# Nanobody substitutions against a Paenibacillus STAS/SEC14 domain-containing protein

Target, a STAS/SEC14 domain-containing protein from Paenibacillus: MSTANVLDKQKRIIEIKWIGLPKPEEVDRLTERVLLLRSEFSSPTFKVLVDMRESLVFSKESQARLVEHQRQLRDSGMSHAAIITQKALTTMQLKRSAREAGNDTESHFENADEALGFLQSQA

Starting nanobody, numbered sequentially along the chain: QVQLQESGGGLVQPGGSLRLSCAASGDVSSVINMGWYRQSPGKQRELVATITSRGRIFHVYSVKGRFTISRENAKNAWYLQMNSLKPEDTGVYYCHAVSRSSPFSWGQGTQVTVSS

Here is the predicted structure of the unmutated complex.
Amino acid sequence: MSTANVLDKQKRIIEIKWIGLPKPEEVDRLTERVLLLRSEFSSPTFKVLVDMRESLVFSKESQARLVEHQRQLRDSGMSHAAIITQKALTTMQLKRSAREAGNDTESHFENADEALGFLQSQA
Amino acid sequence: QVQLQESGGGLVQPGGSLRLSCAASGDVSSVINMGWYRQSPGKQRELVATITSRGRIFHVYSVKGRFTISRENAKNAWYLQMNSLKPEDTGVYYCHAVSRSSPFSWGQGTQVTVSS
């Protein structure tokens, strides 16, 4: 089951873990969860650590909801996203979704410590 | 600062409708995201709907098709039209703003009770 939680309140980092093959309604629930978590930050911006290591390739229907997920987060103040993925197909799917959403906040990492360090170094 | 005032709550029968209003004052131009949230007795606060300054709208699945968030630009007001109300929609509804100028803002809440 995919999750979203505050990882670092001071640095305004929300962690999203995508697990398995999320259905379209699960993608939308994660959008709801992130928007709720974001509402507790007083800053206009927040950052997201996205762990894709336990995720399978999203279905066509779920990818359409992922595009909307990215648009909602971007419009709600997501300034940086650090993506942890070690699989070529998942990486290609995420890059395609980001292009469709007009989301240029993503940086991709294979190493979780590098991804977190990158976000912690941002304003 | 942005100040928020909710209104429009009340007691309504299942299947009925209510329209919640959120009037904003102060530095309204700094608002980048406005949302409605609710808290039912014994539960954590949950998202209902959001609208961004770019006009992007999101409704949660439990209210999709029944509730509509909207903005009236001339009045610095946001609304939640609630149709086909159910007992599980009962709770305190809060208006929330994310602004470029901290701190962020919550309204005081308005009670919605759906009961026969």

All structures and binding outcomes described here are computational predictions, not experimental measurements.

## Arg54 to Gly, Val98 to Asn, Ser99 to Pro

The first mutant combines Arg54 to Gly, Val98 to Asn and Ser99 to Pro, and it ranks far worse than the starting nanobody. Originally, Val98 in CDR3 packs against the target's Arg38 and Pro44, while Ser99 only grazes Pro44 and Arg54 in CDR2 grazes the target's Asp75. The mutant cannot be placed reliably on the target, and the three effects cannot be separated.

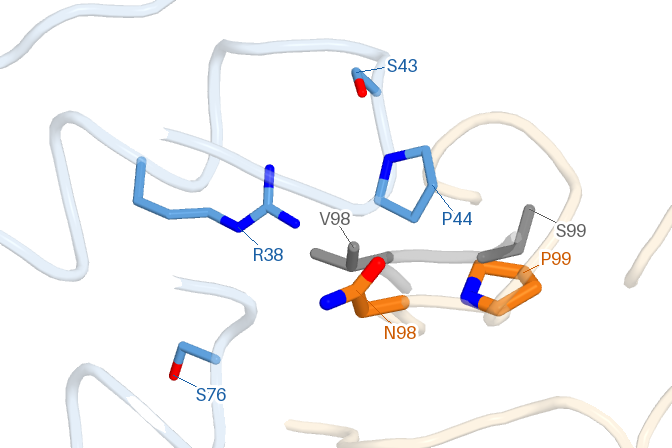
Val98 to Asn and Ser99 to Pro near the target's Arg38, Ser43, Pro44 and Ser76, with old side chains gray, new ones orange and target residues blue. Dashes in these pictures mark polar contacts in a single prediction; the discussion ignores those that don't recur across predictions.

## Ser99 to Met

Ser99 to Met alone is strongly disfavored by the calculation. The serine makes only marginal contact with the target's Pro44, yet methionine leaves no dependable binding arrangement. So small a contact does not explain the result.

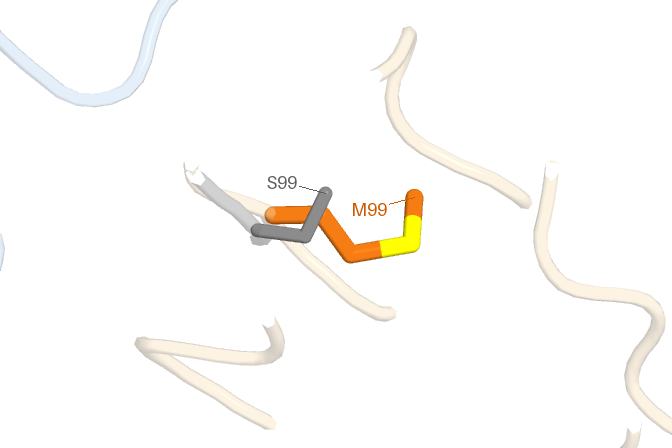
Ser99 to Met, with no target residue close enough to be drawn.

## Phe58 to Arg

With Phe58 to Arg in CDR2, the nanobody is far less likely to bind, by the model. The phenylalanine rests on the target's helices at Thr31, Glu32, Leu35 and Gln72, whereas the mutant finds no convincing placement. A charged group probably suits this patch poorly, even with an acidic residue nearby. The starting design is retained.

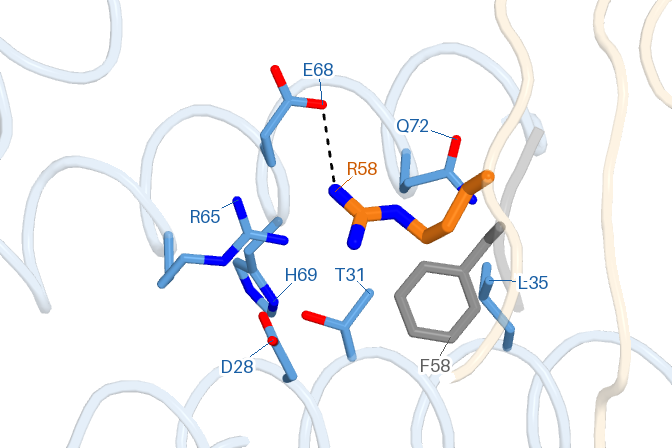
Phe58 to Arg among the target's Thr31, Leu35, Glu68 and Gln72.

## Phe104 to Ala

Phe104 to Ala in CDR3 is predicted to improve binding greatly. Both residues pack on Ser42 in a target loop, but alanine also forms a backbone-to-backbone hydrogen bond with it. The nanobody's Thr52 gains a hydrogen bond to the target's Asp75, and its Trp106 settles against the target's Ser39. Meanwhile, its Ile32 and Arg56 lose packing on the target's Pro44 and Asp75, respectively.

The smaller side chain may let CDR3 sit more comfortably along the loop. This mutant becomes the best design so far.

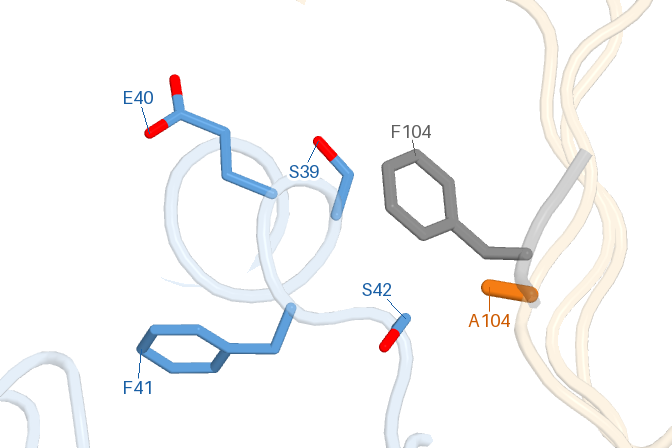
Phe104 to Ala beside the target's Ser39, Glu40, Phe41 and Ser42.

## Thr50 to Lys

For Thr50 to Lys in CDR2, the predicted effect is strongly negative. The threonine lies just within reach of the target's Leu35 and Gln72, and with lysine the model cannot settle on a complex. A long, charged side chain may be hard to accommodate here, so threonine stays.

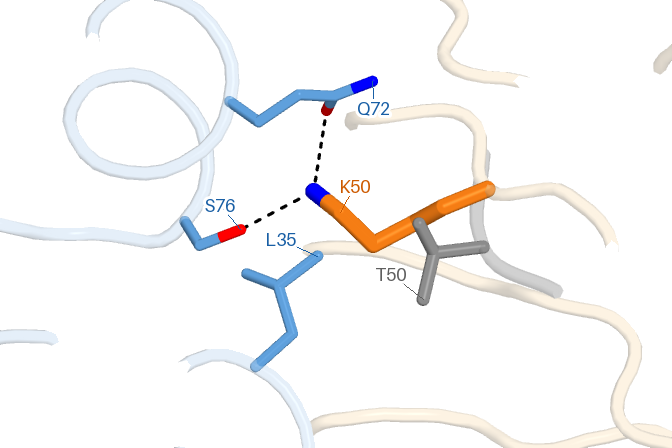
Thr50 to Lys near the target's Leu35, Gln72 and Ser76.

## Phe58 to Ser

Phe58 to Ser ranks far worse than the best design so far. Serine hydrogen-bonds to the target's Gln72 but gives up the ring's packing on Thr31, Glu32, Leu35 and Gln72. The nanobody's Arg56 also loses its salt bridge to the target's Glu68, and Thr52 its hydrogen bond to Asp75. A small polar group appears to be a poor replacement for nonpolar bulk.

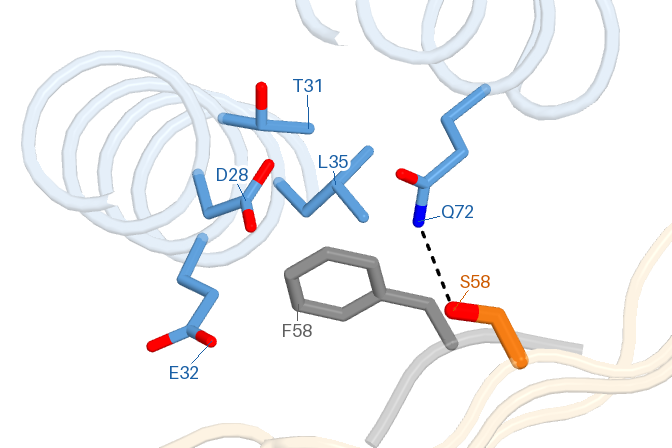
Phe58 to Ser facing the target's Thr31, Glu32, Leu35 and Gln72.

## Arg54 to Tyr

Changing Arg54 to Tyr is predicted to impair binding severely. Either side chain only brushes the target's Asp75, but the nanobody's Thr52 loses its hydrogen bond to that aspartate, and Phe58 comes off the target's Leu35. Arginine's positive charge may help hold CDR2 near Asp75 even without close contact.

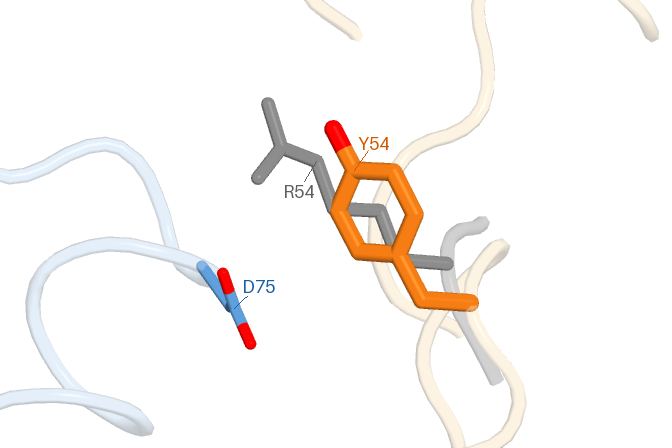
Arg54 to Tyr near the target's Asp75.

## Phe58 to Ile

Phe58 to Ile leaves the ranking essentially unchanged. Isoleucine keeps the packing on the target's Glu32 and Gln72 but not on Thr31 or Leu35, and neighboring Ile57 loses its backbone hydrogen bond to Gln72. An aliphatic side chain seems able to stand in for the ring. With no clear gain, phenylalanine remains.

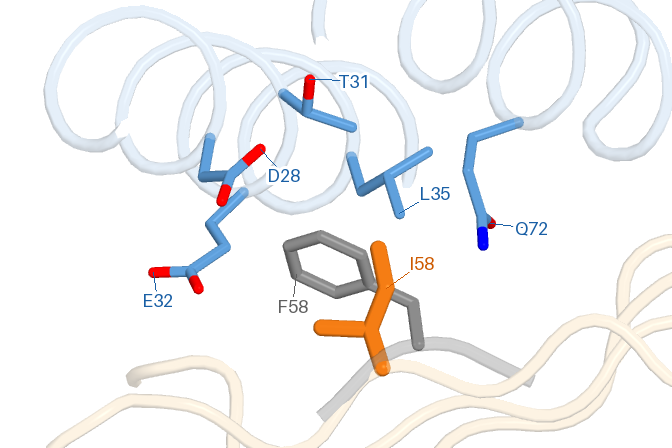
Phe58 to Ile facing the target's Thr31, Glu32, Leu35 and Gln72.

## Ile32 to Pro

The calculation disfavors Ile32 to Pro in CDR1. Isoleucine lightly touches the target's Pro44 and Asp75, whereas proline makes no lasting contact. Next door, Asn33 exchanges a hydrogen bond to the target's Ser76 for one to the Asp75 backbone, and Ile57 loses its bond to the target's Gln72. Proline's short reach and constrained backbone may both contribute, and it is not kept.

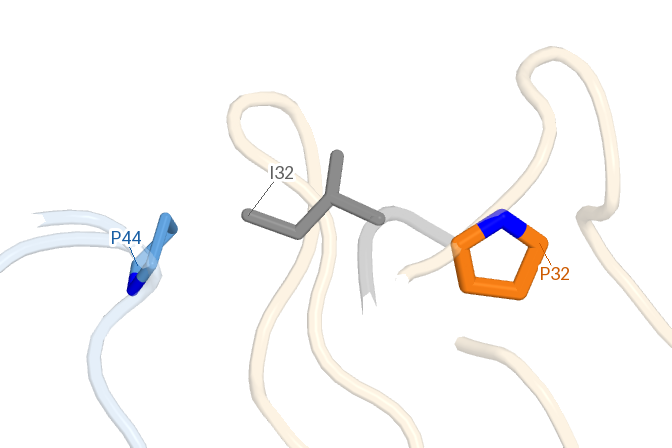
Ile32 to Pro near the target's Pro44.

## Arg54 to Glu

Arg54 to Glu makes the nanobody much less likely to bind, by the model. The faint contact with the target's Asp75 disappears, as do the hydrogen bonds from Thr52 to Asp75 and from Ile57 to the target's Gln72. Repulsion between the acidic groups is plausible. Since neutral tyrosine also fares badly, losing arginine may matter in itself.

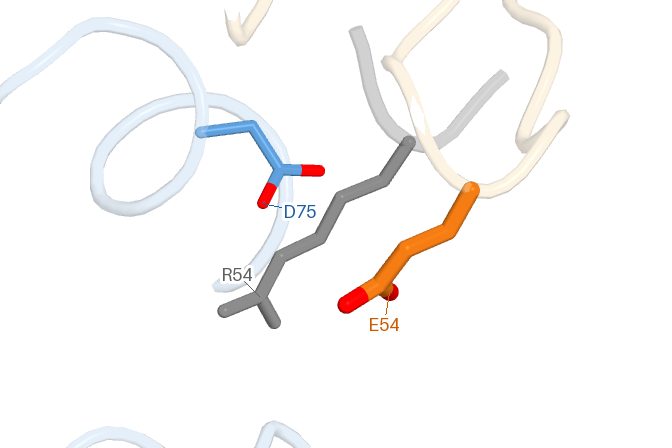
Arg54 to Glu near the target's Asp75.

## Phe58 to Leu

Phe58 to Leu is favored by the calculation. Like isoleucine, leucine packs on the target's Glu32 and Gln72 and gives up Thr31 and Leu35. It does so, however, without costing Ile57 its backbone hydrogen bond to Gln72. Branching farther from the backbone may let it fill the site without disturbing its neighbors. Leu58 joins Ala104 in the best design so far.

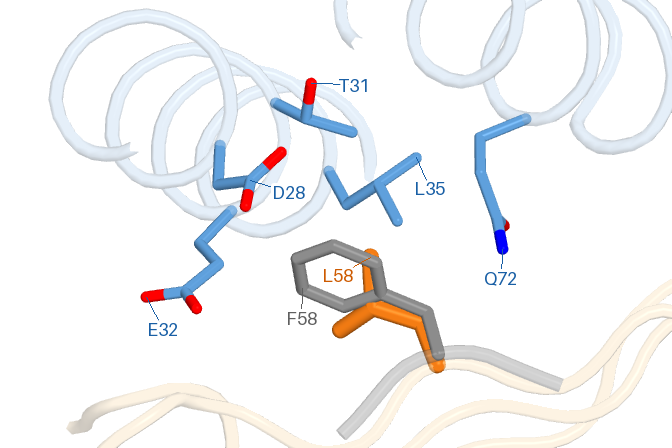
Phe58 to Leu facing the target's Thr31, Glu32, Leu35 and Gln72.

## Arg56 to Ser, Leu58 to Ile, Ser99 to Ala

Together, Arg56 to Ser, Leu58 to Ile and Ser99 to Ala have a negative predicted effect. Arg56 in CDR2 forms salt bridges with the target's Glu68 and Asp75, despite lying near the positively charged Arg71. Serine offers hydrogen bonds to Glu68 and Gln72 instead.

Ile58 packs only on the target's Gln72, Ile57 again loses its backbone bond, and Ala99 stays marginal to the target's Pro44. The lost salt bridges are a plausible cost, but their share is not isolated. None of the three is kept.

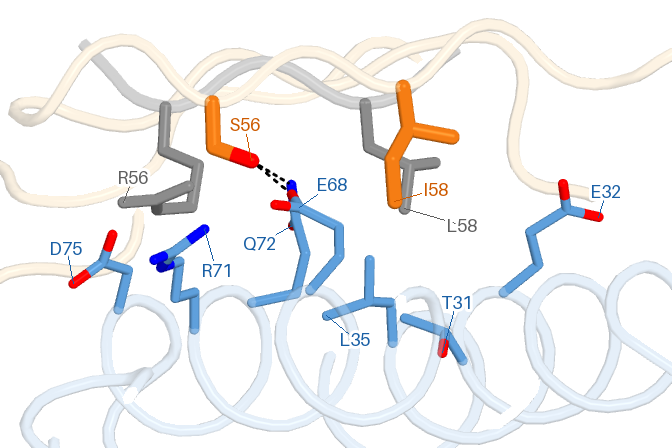
Arg56 to Ser and Leu58 to Ile near the target's Glu32, Glu68, Arg71, Gln72 and Asp75.

## Arg56 to Asp, Ser99 to Arg, Arg100 to Lys

The mutant carrying Arg56 to Asp, Ser99 to Arg and Arg100 to Lys ranks far worse. No trustworthy complex emerges. Aspartate puts a negative charge where arginine bridged the target's Glu68 and Asp75, which is likely unfavorable. Positions 99 and 100 only skim the target's Pro44 beforehand, but Met99 shows that a change there can also matter.

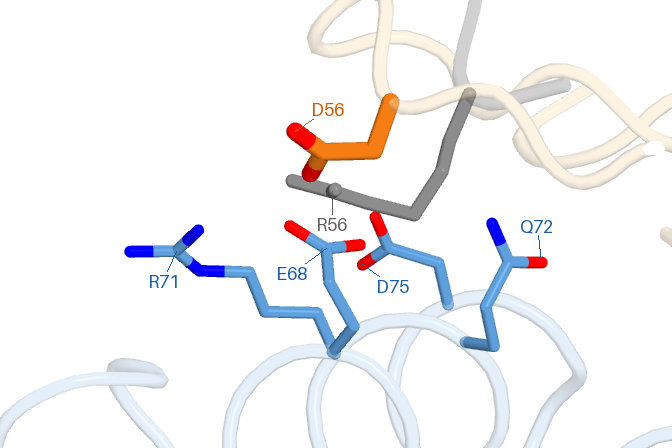
Arg56 to Asp among the target's Glu68, Arg71, Gln72 and Asp75.

## Ile57 to Gln, Leu58 to Glu, Val98 to Lys

Combining Ile57 to Gln, Leu58 to Glu and Val98 to Lys is predicted to impair binding greatly, and the binding arrangement becomes uncertain. Ile57 meets the target's Gln72 through its backbone, a bond glutamine could in principle keep. The other substitutions bring like charges together: Glu58 near the target's Glu32, and Lys98 near its Arg38. Either could contribute.

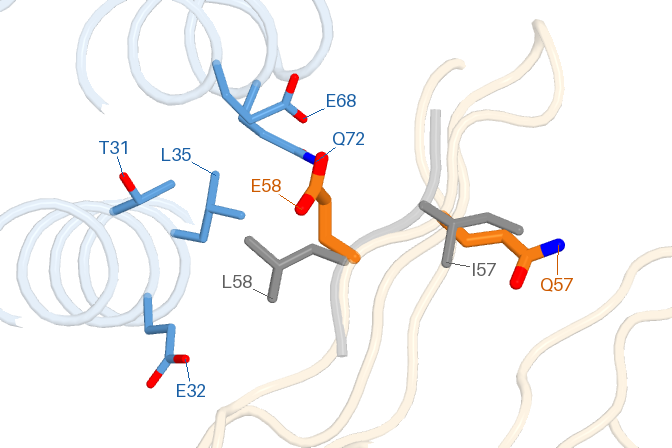
Leu58 to Glu and Ile57 to Gln, laid onto the earlier design's pose near the target's Glu32, Leu35, Glu68 and Gln72.

## Leu58 to Tyr, Val98 to Gly, Ala104 to Tyr

As a set, Leu58 to Tyr, Val98 to Gly and Ala104 to Tyr are heavily disfavored by the calculation. Tyr58 keeps leucine's packing and adds a hydrogen bond to the target's Glu32. Gly98 abandons the target's Arg38 and Pro44, which Tyr104 now packs against while retaining the backbone bond to Ser42.

Elsewhere, the nanobody's Arg54 loses a salt bridge that it makes with the target's Asp75 in the best design so far. The new contacts apparently do not offset the losses, though no single substitution can be blamed.

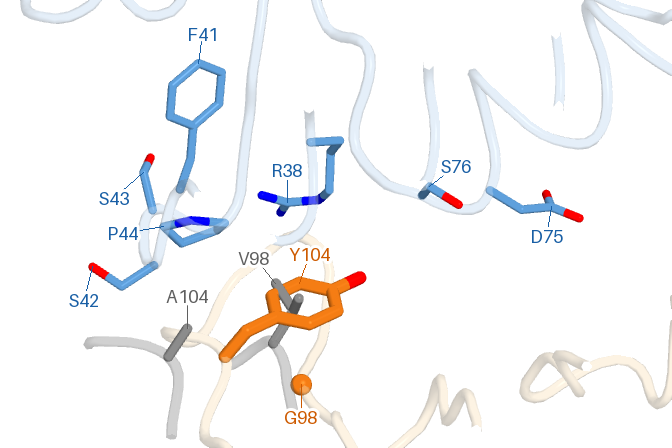
Ala104 to Tyr and Val98 to Gly near the target's Arg38, Phe41, Ser42 and Pro44.

## Ile32 to Tyr, Thr52 to Ser, Pro103 to Gly

With Ile32 to Tyr, Thr52 to Ser and Pro103 to Gly, the nanobody is more likely to bind, by the model. Where isoleucine packs only on the target's Pro44, tyrosine hydrogen-bonds to Arg38 and the Pro44 backbone and lies against Asp75, Ser76 and Gly77. Ser52 preserves threonine's hydrogen bond and packing at Asp75, while Gly103 only brushes the target's Ser42 to Pro44 stretch.

The nanobody's Asn33 switches from the target's Ser76 to the Asp75 backbone, and its Tyr61 gains packing on the target's Arg29. Tyr32 changes the contacts most, but the gain belongs to the combination. All three are carried forward.

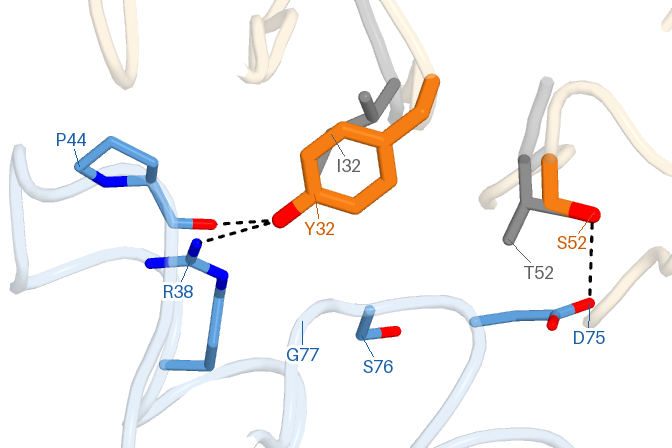
Ile32 to Tyr and Thr52 to Ser near the target's Arg38, Pro44, Asp75, Ser76 and Gly77.

## Leu58 to Asp, Ser102 to Thr, Gly103 to Arg

For Leu58 to Asp, Ser102 to Thr and Gly103 to Arg, the predicted effect is strongly negative. The mutant has no reliable placement. Aspartate replaces a leucine packed on the target's Gln72, while the other substitutions enlarge residues at the edge of the target's Ser42 loop. The outcome fits earlier results with charge at position 58, although the CDR3 changes may also contribute.

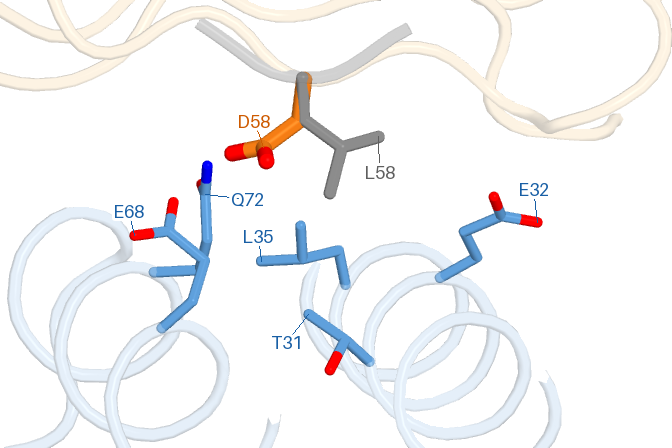
Leu58 to Asp, laid onto the earlier design's pose near the target's Glu32, Leu35, Glu68 and Gln72.

## What the target wants from a binder

The best design overall carries Ile32 to Tyr, Thr52 to Ser, Phe58 to Leu, Pro103 to Gly and Phe104 to Ala. It ranks far better than the start, and its interface is modelled with confidence.

Final nanobody: QVQLQESGGGLVQPGGSLRLSCAASGDVSSVYNMGWYRQSPGKQRELVATISSRGRILHVYSVKGRFTISRENAKNAWYLQMNSLKPEDTGVYYCHAVSRSSGASWGQGTQVTVSS

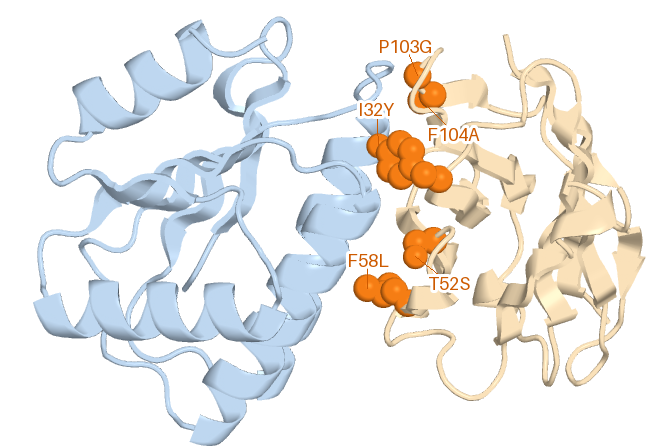
The final complex, with the target pale blue, the nanobody pale orange and side chains that differ from the start as orange spheres.

In CDR2, the predictions favor arginines at 54 and 56 facing the target's Asp75, with Arg56 also reaching Glu68. A small hydroxyl side chain at 52 bonds to the same aspartate. Against the target's Gln72, they favor a nonpolar residue at 58, with leucine the best tried, beside an intact backbone hydrogen bond from 57.

In CDR3, alanine at 104 is favored over phenylalanine, its backbone pairing with the target's Ser42. Val98 covers the target's Arg38 and Pro44, and Tyr32 in CDR1 links that region to Asp75 through Gly77, though neither is varied alone in its final form. Framework residues Tyr37, Leu47, Val60, Tyr61 and Trp106, all left unchanged, rest on the target helix running through Arg29 to Ser39.

The predictions argue against charged or small polar residues at 58, tyrosine or glutamate at 54, lysine at 50, proline at 32 and methionine at 99. Several of these positions make little direct contact, so a light touch on this target does not mean that a residue is free to change.